Substitutions in an antibody Fv against a Duncaniella glycosyltransferase

The target is a glycosyltransferase from Duncaniella, possibly a single domain of it: MQPLFSIITVTYNAEDVLPATLKSIKEQTCHLYELIIIDGKSSDATVKIVQDANINNTEIVSEKDRGIYDAMNKGIQKAEGKWIC

The starting Fv, with heavy (H:) and light (L:) chains each numbered sequentially, is: VH: QVQLPESGPRLVKPSETLSLTCSVSGEFISGAGYYWTWIRQHPGKGLEWIGNIDRRGSTNYSPSLKTRLTISIDTSKNQFYLRLNSATAADTAVYYCARARSQIELGDRPALSFDVWGQGTTVTVSS VL: DIVMTQSPLSLPVTPGEPASISCRSSQSVLHSDGYTFLDWYLQKPGQSPQLLIYLGSNRASGVPDRFSGSGSGTYFTLKISRVEAEDVGVYYCMQSIQRTLTFGQGTKVEIK

The predicted pose of the binder on its target:
């Protein structure tokens, strides 16, 4: 079996906005998806916020990236969902 | 609620293959960020990591068991498996399956935590 | 393989008093990015192990705040600020900085 959707979220020092995004994901009525966080080596609470949300089927990769396209490519390589969002 | 029941023969004869199944319920075995793991505990002793497998079939094995060990995954059945060839009395233990969550991956190194455990199954290797 | 060595191996405790368990690793479990790949687990009598602390100092979901982890590099401490009767069992440290994961030998905590 595989998830229906892969949700790819690129983050960098996003502690102020990320909680609302994670709340929206947690409130989905369909749980047939995975969450892939591509973090650009945040120095704030971004990574901790994702870990504390304790969302199943979540992968956090943290490394310095070269921009939004590089981060999205990393997410696509990790994804196993039938659809990527 | 995620559960990881172990199943398989409780008695194995020496030289035969120890085979166990872990059935994952309550979630997809193919979800992101998980390493499906076998851990054992010898009578009166501590925990020993055996090996793991990810959703793409990539494995890591304990060096002391590697030559006898096969871990495999069947995502269509939501199961993963342990095979340990040439069993000896030293393989007598409680065997756990466990889900390792990657807390963060740094330079292809996941920090792994066993956040869900099966109840364990006792396997005795004896004549 | 990284050898994880716990001390003490047996720790009799009195409810209401603090307790401390140490763990040493034969090599550093600190990643160059500053994360400590060190967990603590509790195995209560007759139960499967459960995660207490991850990444050196983070409490797992549902773990009371009387449990705290500290240390870095090769020396780590788990502290229980006020021991309760339900805290008895065997505590294990574990490293995941290498592809081969290893546990300490365990510390048995029991009521005096």
């Amino acid at each position: 079996m595989q998830p229906l959707f892969s949700i790819i979220t690129v983050t960098y020092n996003a502690e102020d906005v990320l909680p609302a995004t994670l709340k929206s994901i947690k409130e989905q009525t369909c749980h047939l998806y995975e969450l892939i966080i591509i973090d650009g080596k945040s120095s704030d609470a971004t990574v901790k916020i994702v870990q504390d949300a304790n969302i199943n089927n979540t992968e956090i990769v943290s490394e310095k990236d070269r921009g939004i396209y590089d981060a999205m490519n990393k997410g696509i390589q990790k994804a196993e969902g039938k659809w990527i969002c | 609620q995620v559960q990881l029941p172990e199943s398989g023969p409780r008695l194995v004869k020496p030289s035969e293959t120890l085979s166990l199944t872990c059935s994952v319920s309550g979630e997809f075995i193919s979800g992101a960020g998980y390493y499906w793991t076998w851990i054992r505990q010898h009578p009166g002793k501590g925990l020993e990591w055996i090996g793991n497998i990810d959703r793409r079939g990539s494995t890591n094995y304990s060096p002391s068991l590697k030559t006898r060990l096969t871990i495999s995954i069947d995502t269509s059945k939501n199961q993963f498996y342990l095979r340990l060839n040439s069993a000896t009395a030293a393989d007598t233990a409680v065997y756990y399956c466990a889900r390792a969550r990657s807390q963060i991956e740094l330079g292809d190194r996941p920090a792994l935590s066993f956040d869900v455990w099966g109840q364990g199954t006792t396997v005795t290797v004896s004549s | 393989d990284i050898v994880m060595t716990q001390s003490p191996l047996s720790l009799p405790v009195t409810p209401g008093e603090p307790a401390s368990i140490s763990c040493r690793s034969s090599q550093s479990v600190l990643h160059s990015d500053g994360y400590t790949f060190l967990d603590w687990y509790l195995q209560k009598p007759g139960q499967s192990p459960q995660l207490l602390i991850y990444l050196g100092s983070n409490r797992a979901s549902g773990v009371p705040d009387r449990f705290s982890g500290s240390g870095s590099g090769t020396y780590f401490t788990l502290k229980i600020s006020r021991v309760e009767a339900e805290d008895v069992g065997v505590y294990y440290c574990m490293q995941s900085i290498q592809r081969t994961l290893t546990f300490g030998q365990g510390t048995k905590v029991e009521i005096k």

All structures and binding effects described here are computed predictions, and none has been measured.

1. Following H:p.Gly31Phe, the target is predicted to be bound better than by the starting design. Glycine at this CDR-H1 position only grazes target Glu34 and Asn57, whereas phenylalanine lies against target Gln2, Pro3, Leu32, Tyr33 and Asn57. The surface covered by the ring apparently outweighs the loss of backbone hydrogen bonds from H:Ala32 to target Thr58 and from H:Thr75 to target Met1. The substitution is kept.

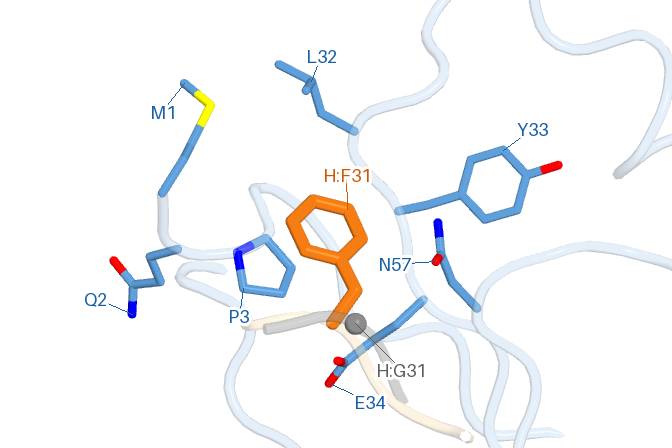
H:p.Gly31Phe, with the old residue gray, the new one orange, and target residues including Pro3, Leu32, Tyr33 and Asn57 blue. These views use one predicted model apiece and draw its polar contacts as dashes; the text goes by what most predictions agree on, which may be fewer bonds.

2. The H:p.Leu106Ile variant looks, in the model, like neither a better nor a worse binder than the best design so far. Leucine in CDR-H3 rests against target Ser62, which its isomer hardly reaches, so this contact seems to contribute little. Leucine stays.

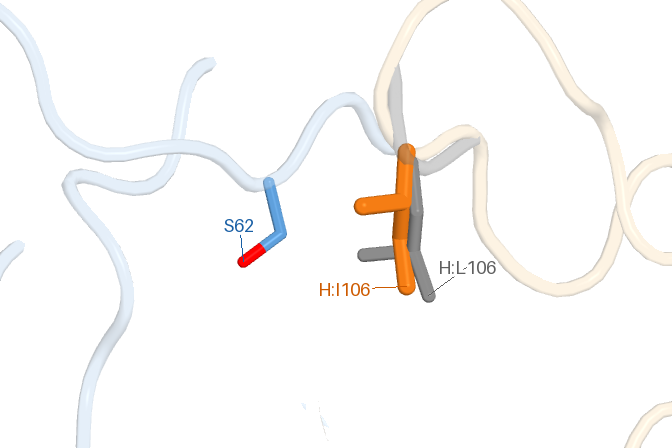
H:p.Leu106Ile beside target Ser62.

3. The H:p.Phe28Tyr + H:p.Gln103Arg + L:p.Tyr35Trp variant is expected to show stronger binding than the best design so far. In CDR-L1, tyrosine only brushes target Val47, while the larger tryptophan covers Val47 and Gln51. H:Tyr28 keeps phenylalanine's contact with target Met1 but here lacks the one with Leu32, and H:Arg103 preserves a backbone hydrogen bond to target Gln51. The indole is a plausible contributor, although this round does not isolate it. All three substitutions are carried forward.

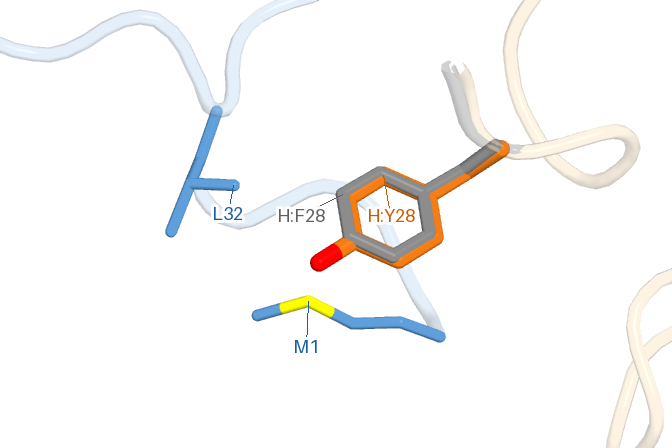
H:p.Phe28Tyr with target Met1 and Leu32.

4. H:p.Phe31Leu + H:p.Arg99Lys + L:p.Tyr54Ile is evaluated for its effect on binding, and the prediction is strongly unfavorable. The variant cannot be placed reliably on the target, so its contacts are unknown. It gives up the well-packed H:Phe31 ring, while H:Arg99 and L:Tyr54 make only marginal contact with target Asn56 and Asp52, respectively. Any of the changes could be responsible, and none is kept.

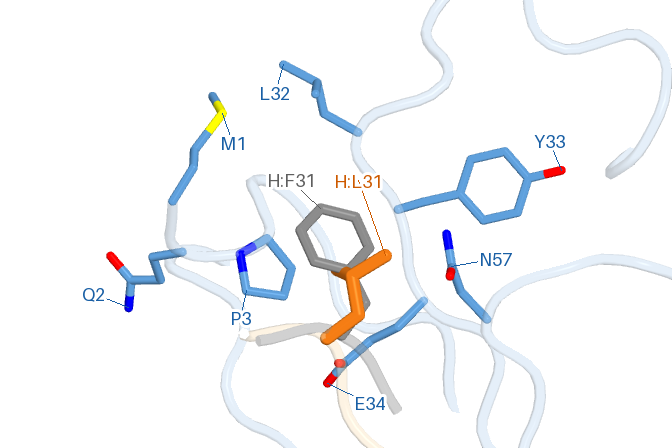
H:p.Phe31Leu laid onto the earlier design's pose, near target Pro3, Leu32, Tyr33 and Asn57.

5. The sequence containing H:p.Glu105Thr + H:p.Leu106Ile + L:p.Asp33His is predicted to bind more tightly than the best design so far. H:Thr105 retains the backbone hydrogen bonds to target Ile60 and Ser62 and the packing against Val61. It loses glutamate's salt bridge to target Lys78, but also removes a negative charge beside target Glu59, which may relieve repulsion. L:His33 replaces a salt bridge to target Lys41 with packing, and H:Ile106 only skims target Ser62 and Glu63. Elsewhere, the H:Gly107 backbone bonds to target Glu63, and H:Thr75 regains its bond to target Met1. The credit cannot be divided, and all three are adopted.

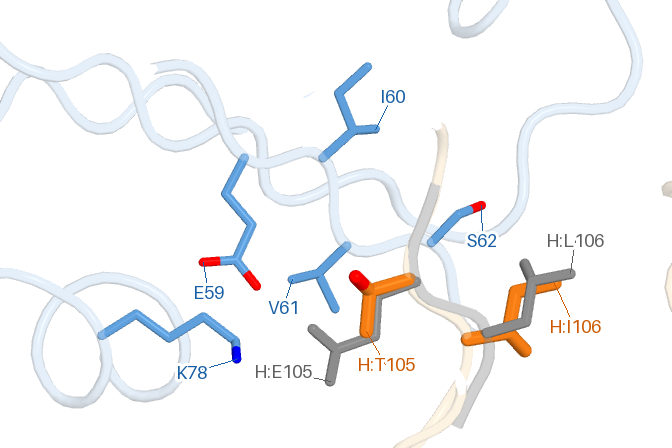
H:p.Glu105Thr + H:p.Leu106Ile with target Glu59, Ile60, Val61, Ser62 and Lys78.

6. After H:p.Ser102Arg, the target is expected to be bound less well than by the best design so far. This CDR-H3 serine scarcely meets target Thr58. Arginine reaches target Glu59 and forms a salt bridge, but also approaches the positive target Lys78. The bond from H:Thr75 to target Met1 and the packing of L:Trp35 against target Gln51 disappear, suggesting that the long side chain disturbs the wider fit. Serine is retained.

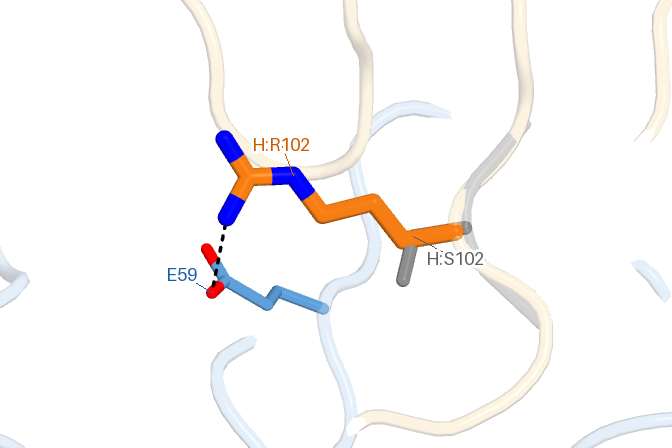
H:p.Ser102Arg beside target Glu59.

7. The H:p.Ser102His variant is modelled as a worse binder than the best design so far. Histidine trades serine's faint contact with target Thr58 for packing against Glu59, which does not itself explain the decline. Since arginine also fares worse, the position probably suits a small side chain, and serine again stays.

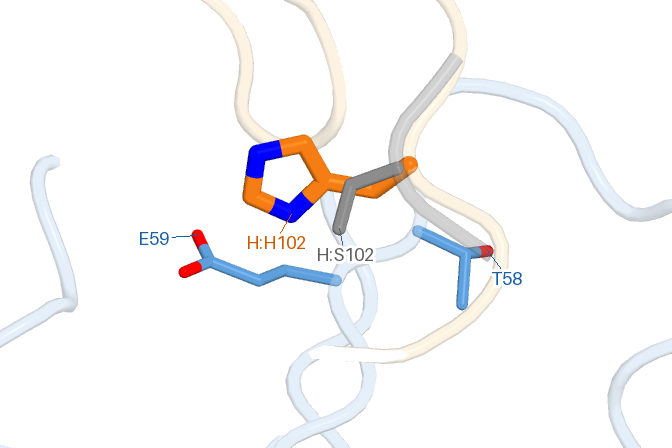
H:p.Ser102His with target Thr58 and Glu59.

8. The H:p.Tyr34Leu + H:p.Arg55Lys + H:p.Arg103Gly variant is predicted to show much weaker binding than the best design so far. H:Tyr34 hydrogen-bonds to target Asn56 and the Asn57 backbone and leans on Asn57; leucine, shorter and without a hydroxyl, holds no stable contact. H:Lys55 reproduces arginine's contacts with target Glu34, Lys78 and Glu80, and H:Gly103 keeps the backbone bond to target Gln51. H:Phe31 also parts from target Leu32 and H:Arg56 from target Lys78, although L:Asn58 gains a bond to target Gln51. Losing tyrosine is the most visible explanation, but glycine could also loosen CDR-H3. The set is discarded.

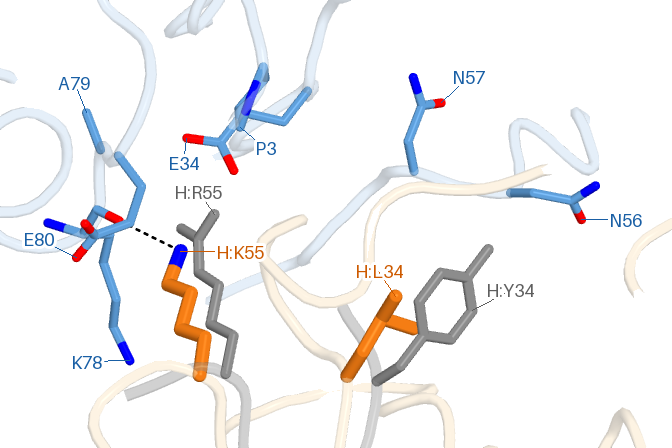
H:p.Tyr34Leu + H:p.Arg55Lys with target Glu34, Asn56, Asn57, Lys78 and Glu80.

9. For L:p.His33Glu, the computed effect on binding is unfavorable. Histidine lies against target Lys41, and glutamate forms a salt bridge with it, as the original aspartate does. An exposed ion pair may fail to repay the cost of displacing water from its charges, though the contacts alone do not establish this. Histidine remains.

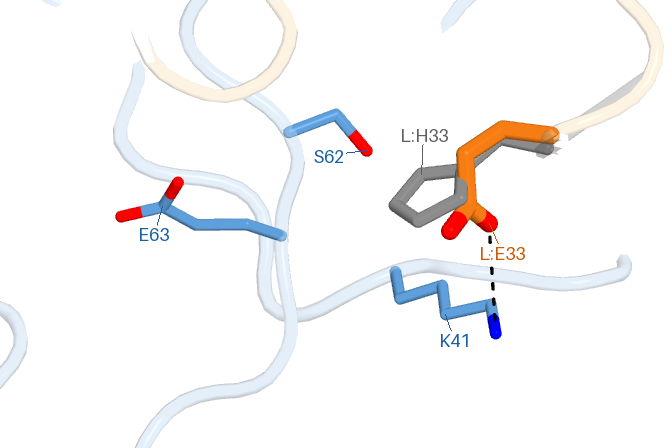
L:p.His33Glu with target Lys41, Ser62 and Glu63.

10. The sequence containing H:p.Phe31Leu + H:p.Ala32Tyr + H:p.Arg101Lys is expected to bind far more loosely than the best design so far. No dependable complex emerges. Besides removing the H:Phe31 ring, the round adds bulk where H:Ala32 fits against target Glu34 and removes the guanidinium of H:Arg101, a residue that hydrogen-bonds to target Asn56 and the Ile55 backbone. Each change could be costly, and all are dropped.

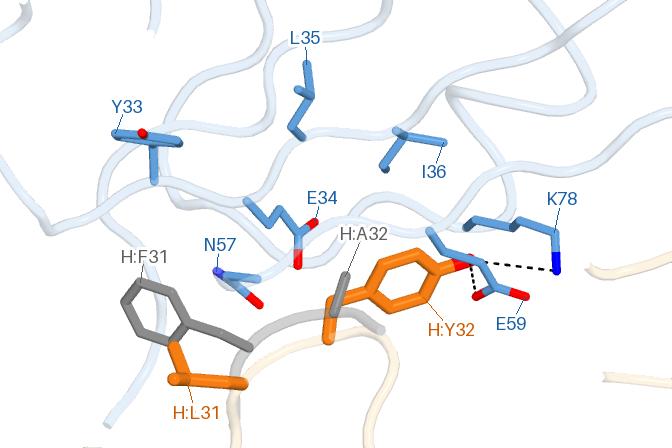
H:p.Phe31Leu + H:p.Ala32Tyr with target Tyr33, Glu34, Asn57 and Glu59.

11. Following H:p.Tyr28Leu + H:p.Gly107Thr + L:p.Tyr54Asp, the target is predicted to be bound worse than by the best design so far. In that design H:Tyr28 contacts target Met1 and Leu32, whereas leucine contacts Met1 and Gln2. H:Thr107 keeps the backbone bond to target Glu63, and L:Asp54 loses tyrosine's slight contact with target Asp52, perhaps through charge repulsion. New contacts from H:Arg101 to target Asn54 and from H:Arg103 to target Gln51 apparently do not compensate. Nothing is carried forward.

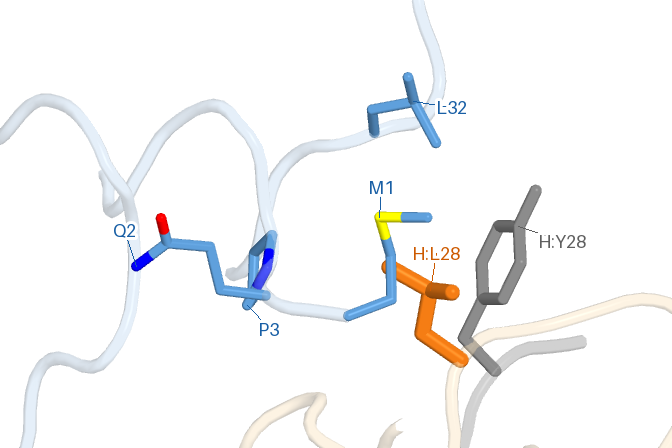
H:p.Tyr28Leu with target Met1, Gln2, Pro3 and Leu32.

12. The H:p.Ser30Ala + H:p.Arg56Glu + H:p.Ile106Tyr variant looks, by prediction, like a far worse binder than the best design so far. Its position on the target is uncertain. H:Arg56 in CDR-H2 pairs with target Glu80 and hydrogen-bonds to the backbone of Gln77 and Lys78, a setting likely to repel glutamate. Alanine also lacks the hydroxyl linking H:Ser30 to the target Met1 backbone, and tyrosine adds bulk near target Ser62 and Glu63. These effects are not separable, and the set is rejected.

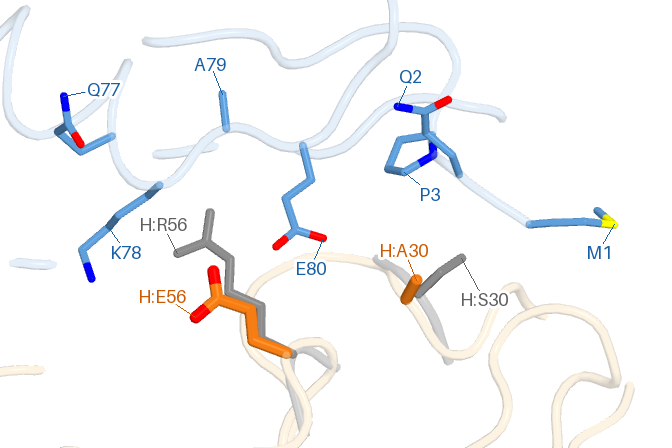
H:p.Ser30Ala + H:p.Arg56Glu with target Met1, Gln77, Lys78 and Glu80.

13. The H:p.Tyr28Phe + H:p.Phe31Ile + L:p.Leu55Ile variant is expected to show much weaker binding than the best design so far. The model offers no trustworthy arrangement of the partners. H:Phe28 is accommodated in earlier designs, and L:Leu55 only grazes target Gln51. Suspicion therefore falls, without proof, on branched H:Ile31 replacing a flat ring against target Pro3, Leu32, Tyr33 and Asn57. The substitutions are not kept.

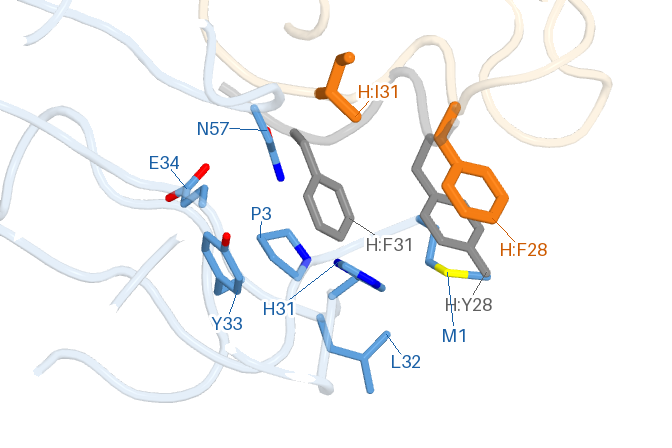
H:p.Tyr28Phe + H:p.Phe31Ile with target Met1, Pro3, Leu32, Tyr33 and Asn57.

14. L:p.Tyr54Arg is evaluated alone, and its predicted effect on binding is strongly unfavorable. This framework tyrosine hardly reaches target Asp52, yet with arginine no credible complex is found. So slight a contact does not explain so large an effect; the ring may instead support the neighboring loops. Tyrosine stays.

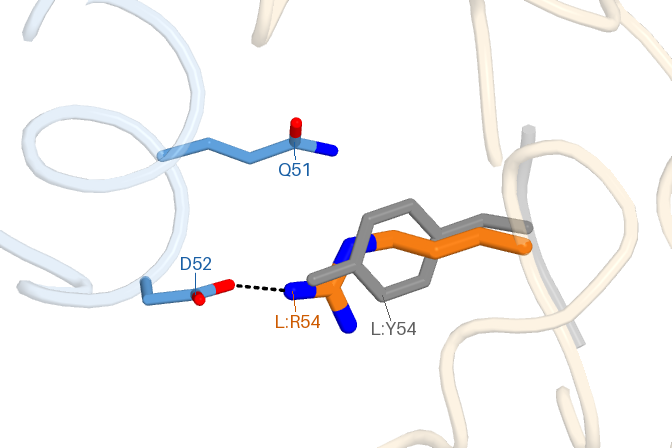
L:p.Tyr54Arg with target Gln51 and Asp52.

15. The sequence containing H:p.Phe31Leu + H:p.Arg103Glu + L:p.His33Asn is computed to bind far more loosely than the best design so far. H:Leu31 still meets target Asn57 but no longer covers Pro3, Leu32 or Tyr33. Nearby, H:Ala32 loses its backbone bond to target Glu34, and H:Tyr34 its hold on target Asn57. By contrast, H:Glu103 keeps the backbone bond to target Gln51, and L:Asn33 stays against target Lys41 while adding a bond to the Ser62 backbone. The losses cluster in CDR-H1, implicating leucine without isolating it. The variant is set aside.

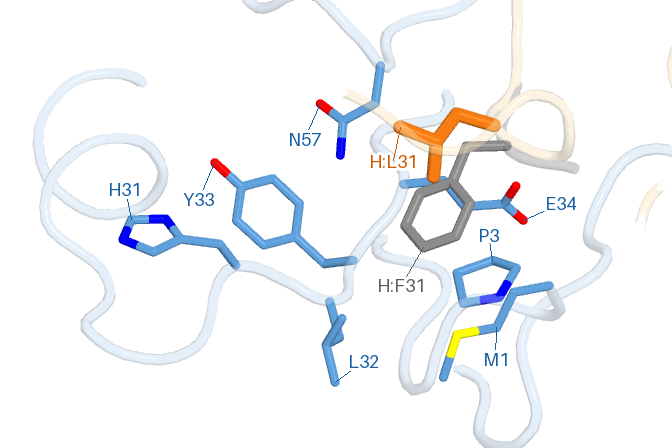
H:p.Phe31Leu with target Pro3, Leu32, Tyr33, Glu34 and Asn57.

16. With H:p.Ser30Gly + H:p.Tyr34His + H:p.Ile106Val, the target is predicted to be bound far less well than by the best design so far. H:Gly30 loses serine's hydrogen bond to target Met1. H:His34 bonds to the target Asn56 backbone but lacks tyrosine's contacts with Asn57, while H:Val106 remains peripheral. H:Phe31 leaves target Leu32, although H:Tyr28 gains target Gln2 and Pro3, and H:Arg101 gains target Asn54. The CDR-H1 substitutions are the likelier causes, and none of the three is adopted.

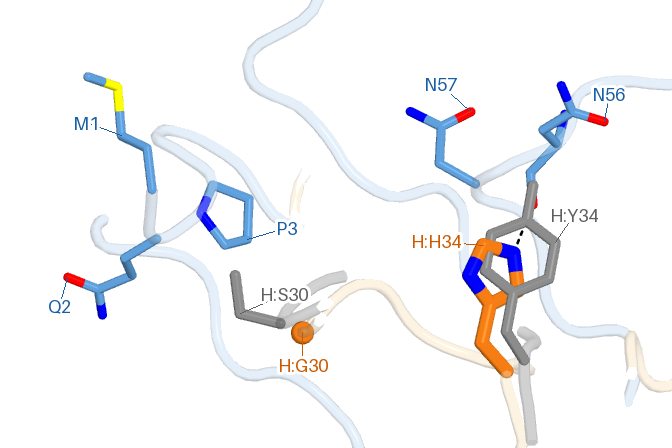
H:p.Ser30Gly + H:p.Tyr34His with target Met1, Asn56 and Asn57.

The best design overall combines rounds 1, 3 and 5: H:p.Phe28Tyr + H:p.Gly31Phe + H:p.Gln103Arg + H:p.Glu105Thr + H:p.Leu106Ile + L:p.Asp33His + L:p.Tyr35Trp. It is predicted to bind far better than the starting design, with a confidently modelled interface.

Its sequence is: VH: QVQLPESGPRLVKPSETLSLTCSVSGEYISFAGYYWTWIRQHPGKGLEWIGNIDRRGSTNYSPSLKTRLTISIDTSKNQFYLRLNSATAADTAVYYCARARSRITIGDRPALSFDVWGQGTTVTVSS VL: DIVMTQSPLSLPVTPGEPASISCRSSQSVLHSHGWTFLDWYLQKPGQSPQLLIYLGSNRASGVPDRFSGSGSGTYFTLKISRVEAEDVGVYYCMQSIQRTLTFGQGTKVEIK

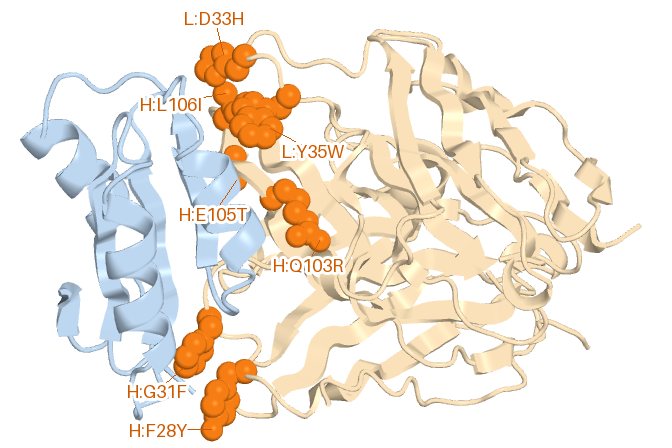
The final complex, with the target pale blue, the binder pale orange, and side chains that differ from the start as orange spheres.

Against this target, the predictions favor an aromatic CDR-H1. H:Phe31, covering target Pro3, Leu32, Tyr33 and Asn57, has the clearest support. Combined substitutions also argue for H:Tyr34 at target Asn56 and Asn57, and for a ring at H:28 and a hydroxyl at H:30 beside target Met1. The favored design keeps H:Ala32 small, sets positive H:Arg55 and H:Arg56 against target Glu34 and Glu80, and uses H:Arg101 to hydrogen-bond to target Ile55 and Asn56.

CDR-H3 works largely through its backbone, pairing with the target strand at Ile60 and Ser62, while hydrophobic H:Ile104 rests on target Val47. Here the predictions favor a small H:Ser102 and, as part of a combination, an uncharged H:Thr105; leucine and isoleucine serve about equally at H:106. In the light chain they favor L:His33 over glutamate at target Lys41 and, again in combination, a broad L:Trp35 over target Val47 and Gln51.

The changes to avoid are aliphatic replacements for H:Phe31, bulk at H:102, replacement of H:Tyr34 or framework L:Tyr54, and probably charge reversal at H:56. An added salt bridge is no assurance of improvement, since both single substitutions that create one weaken predicted binding.